Side chains at the interface of a nanobody and a GspE domain protein

The target, a type II secretion system protein GspE N-terminal domain-containing protein from Planctomycetota: MSENTIQIGQILIQQGVLSEQQVFEISQAQKKNPNVPFGVLAERLFDVTSQTIEQAWIEQYHHFTGTTDLRDQEIDERVLSVINRRQAWQFEVLPLRYEPTGELLVAASKHRLARAVSFMTNQMESTCLFRVANRTQLRDFLSRHYPMSEVTEEILCRAREMAHA

The starting binder, a nanobody: QVQLQESGGGSVQAGGSLTLSCAASGYIGSNNWMGWFRQAPGKENEGVAAILVGDGLTTYADSVKGRFTISRDNAKDTVYLRMNSLKPEDTAIYYCASFNLLGIGGYGYNYWGQGTQVTVSS

This is the structural model for those sequences.
């Protein structure tokens, strides 16, 4: 039983990208060169694209985590400053809170998950944990916590002025 | 290095219960899952249940939802699978595993136990 086959090879079989025989061949090649990633061998031997490998990984990750409803998440506004507005929108990430054991919980969409993981892992000294959120919901929450434009800020400023008038 | 030791397998009648344990030696990171896979004779290995070490998020195969519960002892790096309402279809070798899903291309470290037999009689 191959550990790599269970994670990626099995996903690729289920998606119809590779056959069981092809995954076996990749696993045999990887035994001879254990430091060569499964995806590199899949590309070399059977022309699987890196995009297909990344999408298979993202589907596996999402299968394990499911989709979180951000309305059910406790958001600690104090952690929002660990990244800036540009970073939050560029990578489509929303820091939620620190867990009691010190990890930073972060929401991301499937659309940007790989970039979000790479960015936050390099940004933070703390270990980050990732949840997958619906992209439309995530972008709605990003607009509330990291407003994008001067027009948006101007609208909010006028609303505050009207409330005090 | 992480070593995983399963225990709690055995034989029971349909409708019965068993609890499997998996004790880990060594460090298991917060982004690691610990969980259970099973292989019945003539069938492919399938995931049963897993729990994320850092915050306890769980996932289950559809075939075991409502019947099986995975939990983790925060202090001891031990994961439990409580299996209720067992069916003959649950008969398999159950393997404990620890794995990291954040590695792009599936290249995180994976550790496997030796397996424990669960047999459910009609």

The site on the target includes the helical residues Trp57, Gln60, Tyr61, Phe64, Thr65 and Val117, and a patch of strands bearing Glu99, Glu103 and Cys128 through Arg131. The nanobody's CDR3 lies mainly against the helices, while CDR1 and CDR2 reach both regions. Numbering is sequential along each chain, with no antibody scheme.

All structures and outcomes here are computed by a structural model, plausible but untested by experiment. Each variant is made from, and compared with, the best design so far: the incumbent.

The first variant carries two CDR3 replacements, L101P and G106P. Leu101 packs against the target's Gln60, Tyr61 and Phe64 and makes a backbone hydrogen bond to Trp57, while Gly106 grazes the target's Ile8. The pair is predicted to impair binding severely, and no reliable complex emerges. Proline restricts the backbone and lacks an amide hydrogen, so either replacement could distort the loop.

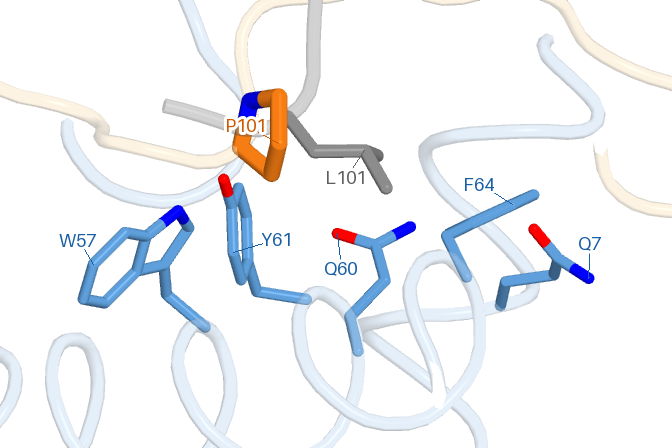
L101P near the target's Trp57, Gln60, Tyr61 and Phe64, with the old side chain in gray, the new one in orange and target residues in blue. Here and below, any dashes link polar atoms that lie close in one sampled model; a bond that most other predictions lack is treated as absent in the text.

L101F changes the same leucine alone, placing a ring among the target's Gln60, Tyr61 and Phe64. Predicted binding is much weaker, with no dependable pose. Both side chains are hydrophobic, so shape is the likely problem: a broad, rigid ring may not fit where branched leucine does.

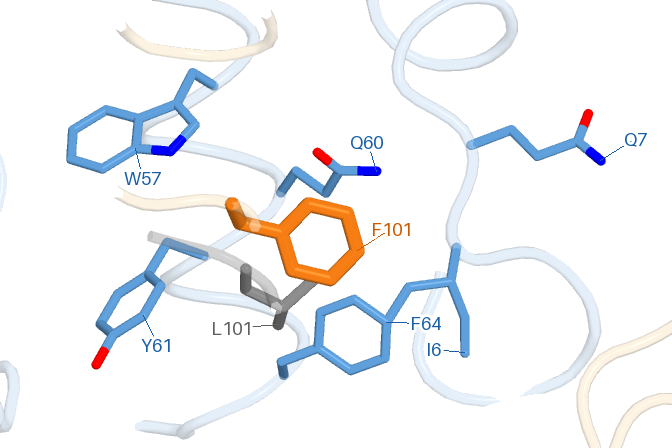
L101F with the target's Trp57, Gln60, Tyr61 and Phe64.

Next, L101R is combined with T59H in CDR2. Both original residues pack on the target's Phe64. This variant is predicted to impair binding greatly, and the model cannot place it with confidence. Arginine brings a charge to a largely nonpolar contact and histidine is bulkier than threonine, but their effects cannot be separated.

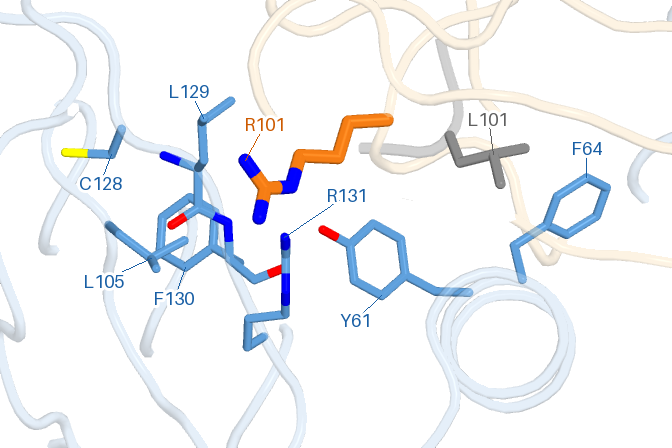
L101R laid onto the earlier design's pose, with target residues including Tyr61, Phe64 and Phe130.

G54L adds a side chain to a CDR2 glycine that only brushes the target's Thr101, Glu103 and Leu129. The prediction is a large loss of binding, with no convincing pose. There may be too little room for leucine, or the loop may need a backbone shape that favors glycine.

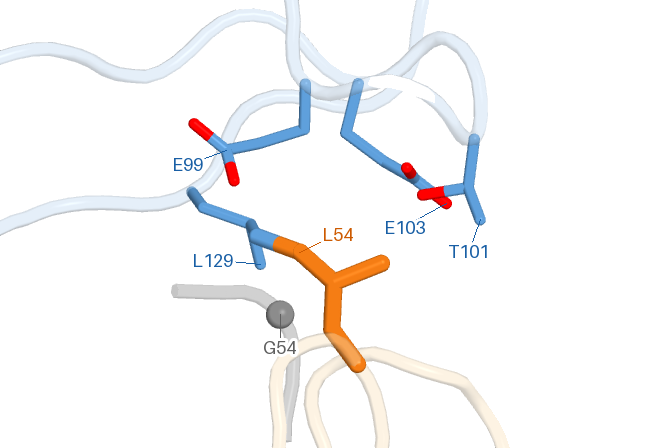
G54L beside the target's Glu99, Thr101, Glu103 and Leu129.

L52D and L101Y come together. Leu52, in CDR2, makes slight contact with the target's Arg131, and Leu101 sits against Gln60, Tyr61 and Phe64. Modelled binding falls sharply and the docking becomes uncertain. Tyrosine may repeat the trouble seen with phenylalanine, which leaves the aspartate's effect unknown.

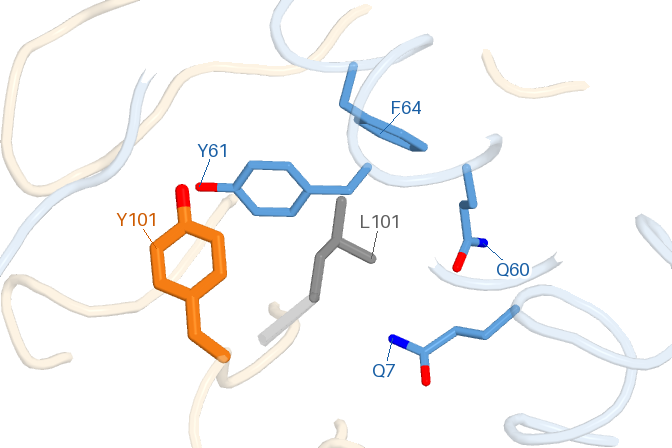
L101Y laid onto the earlier design's pose, near the target's Gln60, Tyr61 and Phe64.

Another variant pairs S30I in CDR1 with G103Y in CDR3. Ser30 packs against and hydrogen bonds to the target's Glu103, while the binder's Gly103 just reaches the target's Trp57. Together they are predicted to impair binding heavily, leaving no trustworthy pose. Isoleucine cannot make serine's side-chain hydrogen bond, though the added tyrosine could also be responsible.

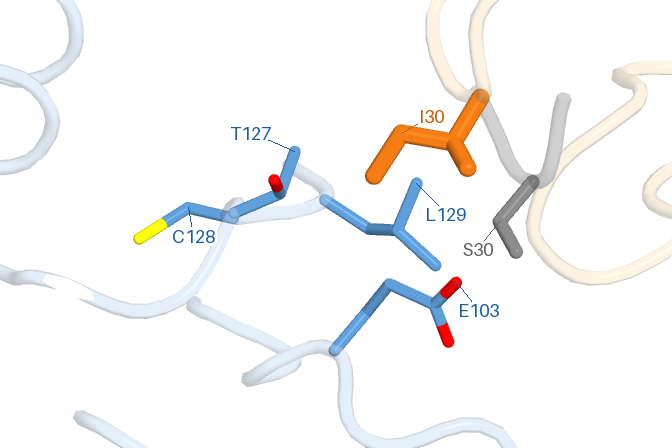
S30I with the target's Glu103, Thr127, Cys128 and Leu129.

L102E puts an acid in place of a CDR3 leucine that rests on the target's Tyr61, Val117 and Phe130. Binding is predicted to suffer badly, and the model settles on no clear complex. Burying a carboxylate among these hydrophobic groups would probably strip away its water with little in return.

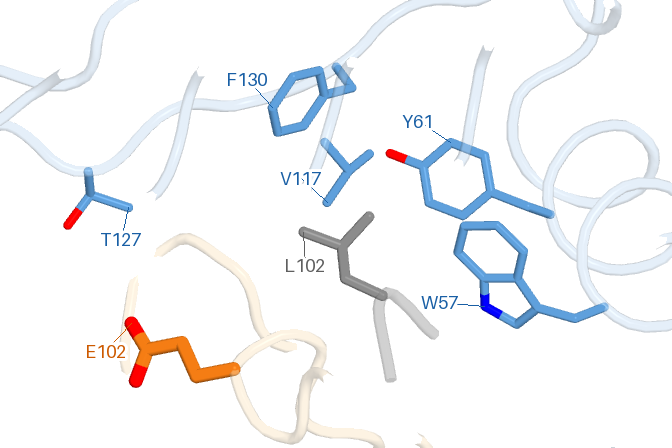
L102E laid onto the earlier design's pose, with the target's Tyr61, Val117 and Phe130.

D55W and F99N span two loops. Asp55, in CDR2, forms a salt bridge with the target's Arg131 and packs on Leu129 and the like-charged Glu99. Phe99, in CDR3, packs on the target's Phe64. A severe impairment of binding is predicted, without a reliable pose. The variant gives up both a charge pair and an aromatic contact, and either could matter.

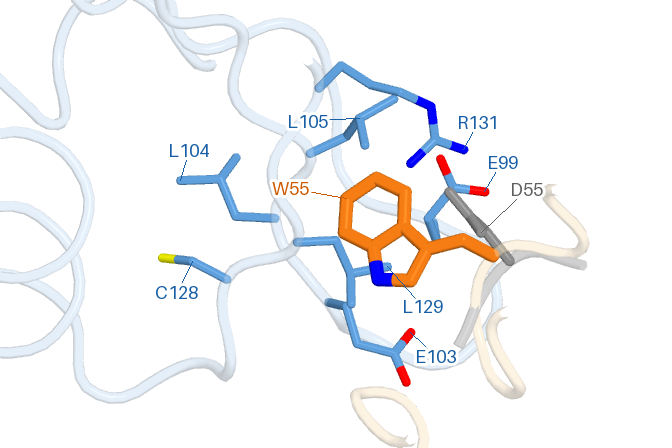
D55W laid onto the earlier design's pose, near the target's Glu99, Leu129 and Arg131.

S30R and G54A alter the serine bonded to the target's Glu103 and the glycine that skims Thr101, Glu103 and Leu129. Predicted binding is about unchanged, so the starting design remains the incumbent. Arg30 forms a salt bridge with Glu103 and a hydrogen bond to Thr101, and Ala54 packs on Glu103 and Leu129. The binder's Ile104 gains contact with the target's Ala114 and Val117. The binder's Asn31 now packs on Thr127 but loses its hydrogen bond to the backbone of Cys128, which may offset the gains.

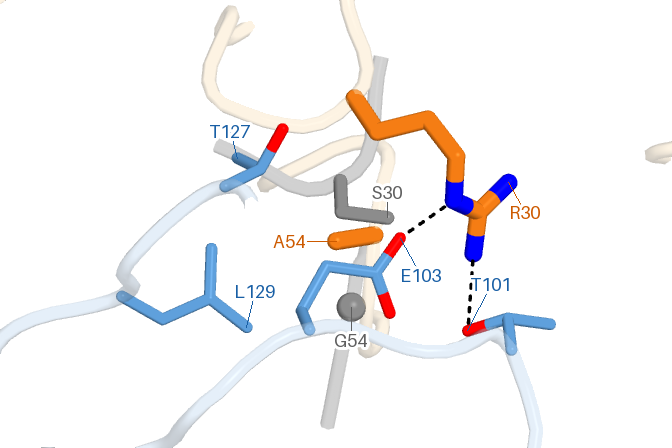
S30R and G54A with the target's Thr101, Glu103, Thr127 and Leu129.

G103K gives a long, charged side chain to the CDR3 glycine at the edge of the target's Trp57. It is predicted to improve binding, and this variant becomes the incumbent. Lys103 itself still hardly touches Trp57. Nearby, however, the binder's Ile104 gains packing on the target's Ala114, and Gly106 forms a backbone-to-backbone hydrogen bond with the target's Phe38. The benefit is probably indirect, with lysine favoring a loop shape that seats its neighbors better.

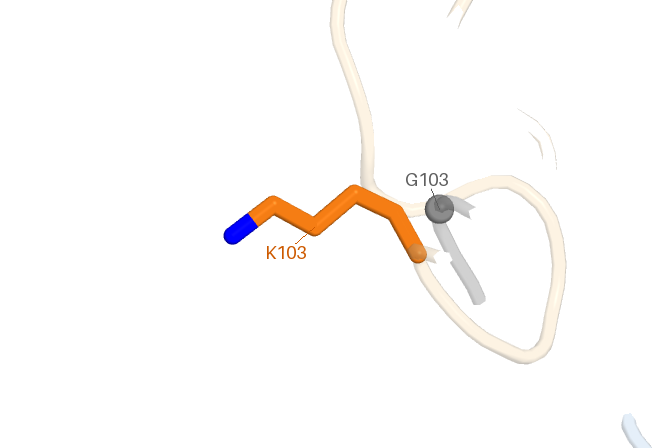
G103K, with no target residue close enough to be drawn.

With Lys103 in place, the next replacements are L52R and I104P. Leu52 lightly touches the target's Leu129 and Arg131, and Ile104 packs on Trp57 and Ala114. The combination is predicted to improve binding and takes over as the incumbent. Arg52 hydrogen bonds to the target's Tyr61 and the backbone of Phe130 and packs on Leu129, although it sits near the positive Arg131. Pro104 keeps the Trp57 contact but not the one with Ala114. Elsewhere, the binder's Asp55 no longer has a close like-charge encounter with Glu99, and its Tyr109 loses a hydrogen bond to the backbone of the target's Asn35. Arginine's reach and proline's stiffness could both help, but neither is tested alone.

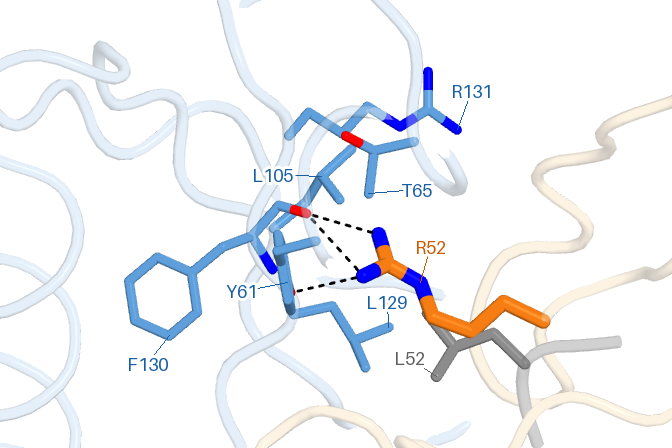
L52R with target residues including Tyr61, Leu129, Phe130 and Arg131.

N31S shortens the CDR1 asparagine that hydrogen bonds to the backbone of the target's Cys128. This single replacement is predicted to impair binding greatly. The nanobody shifts its pose, and Ser31 finds no lasting contact. Serine is probably too short to hold the strand. The S30R and G54A variant loses the same bond without a predicted penalty, perhaps because its new contacts compensate.

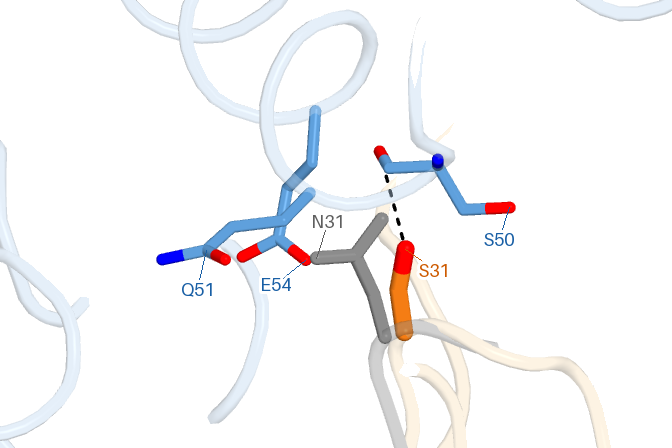
N31S with the old binder laid onto the new pose, alongside the target's Ser50, Gln51 and Glu54.

G54R returns to the CDR2 glycine, which now lies lightly against the target's Glu99, Thr101, Glu103 and Leu129. The model predicts far weaker binding and offers no confident placement. The nearby acids might seem to suit arginine, but the results with leucine and alanine suggest that only a small residue fits.

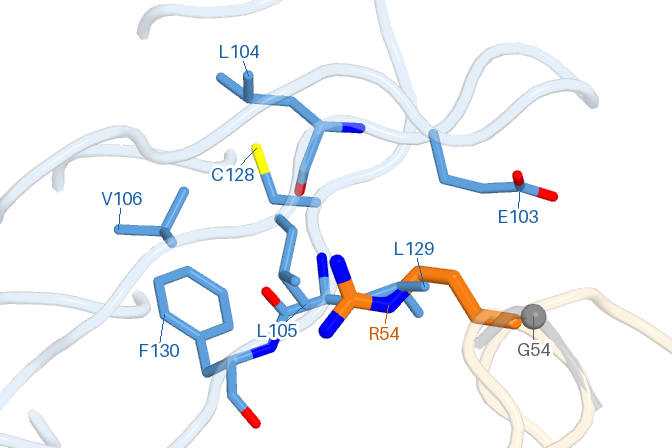
G54R laid onto the earlier design's pose, near the target's Glu103, Leu105 and Leu129.

W33F is tried with G106P. Trp33, in CDR1, packs on the target's Phe64 and Thr65, while Gly106 at this stage only grazes Ile8 and Phe38. The variant leaves predicted binding essentially level, and the incumbent stays. Phe33 keeps Phe64 but loses Thr65, and Pro106 packs on the target's Pro34 and Asn35. The binder's Leu102 trades Val117 for Trp57, which Pro104 releases. Gains and losses appear to balance. Proline's tolerance here also points toward L101P as the trouble in the first variant, though the surrounding loop has since changed.

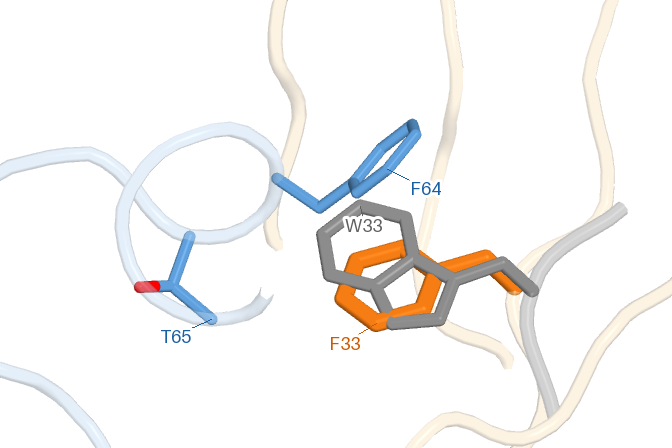
W33F with the target's Phe64 and Thr65.

L102S and Y109F both fall in CDR3. Leu102 packs on the target's Tyr61 and Val117, whereas Tyr109 has no stable contact. The pair is predicted to impair binding drastically, with no credible pose. Given the result for L102E, losing the hydrophobic leucine is the likelier cause, but Y109F cannot be cleared.

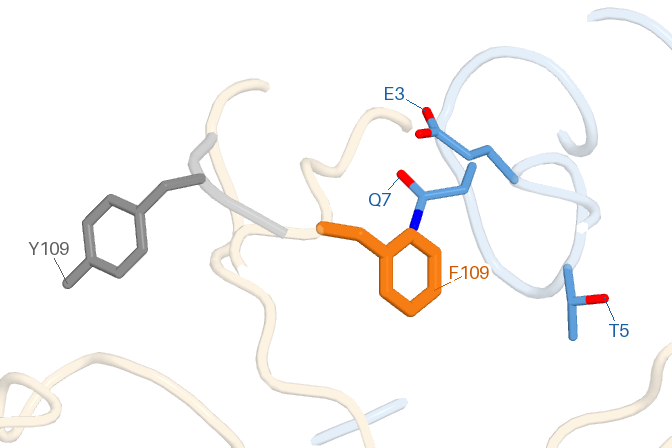
Y109F laid onto the earlier design's pose, with the target's Glu3, Thr5 and Gln7.

The best design overall carries L52R, G103K and I104P. It is predicted to bind far better than the start, with a confidently modelled interface in which Gly105 now makes the backbone hydrogen bond to the target's Phe38.

Its sequence: QVQLQESGGGSVQAGGSLTLSCAASGYIGSNNWMGWFRQAPGKENEGVAAIRVGDGLTTYADSVKGRFTISRDNAKDTVYLRMNSLKPEDTAIYYCASFNLLKPGGYGYNYWGQGTQVTVSS

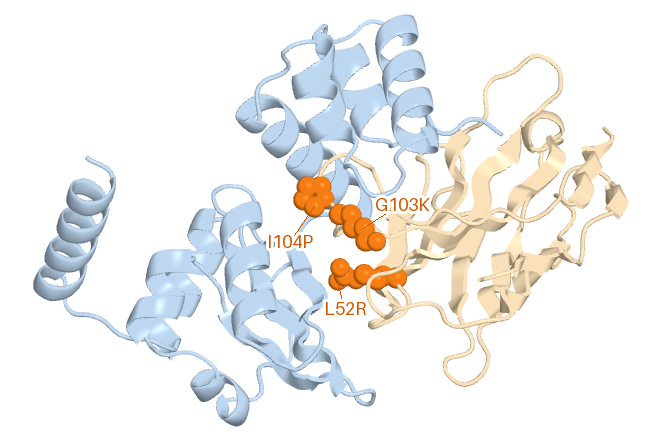
The final complex, with the target in pale blue, the binder in pale orange and the side chains that differ from the start as orange spheres.

Against this target, the predictions favor a hydrophobic core of contacts flanked by polar anchors. Leucine suits binder positions 101 and 102, covering the target's Tyr61, Phe64 and Val117. Aromatic residues at 33 and 99 accompany them on Phe64. Along the target's strands, the favored design uses Asn31 to reach the Cys128 backbone, a hydrogen bond donor at 30 for Glu103, and Asp55 to pair with Arg131, though the evidence for the last two comes from double replacements. The predictions also favor Lys103, apparently for loop shape, and the pairing of Pro104 with an Arg52 that reaches Tyr61 and the Phe130 backbone. They argue against a ring at 101, a charged or small polar residue at 102, serine at 31, and bulky side chains at 54.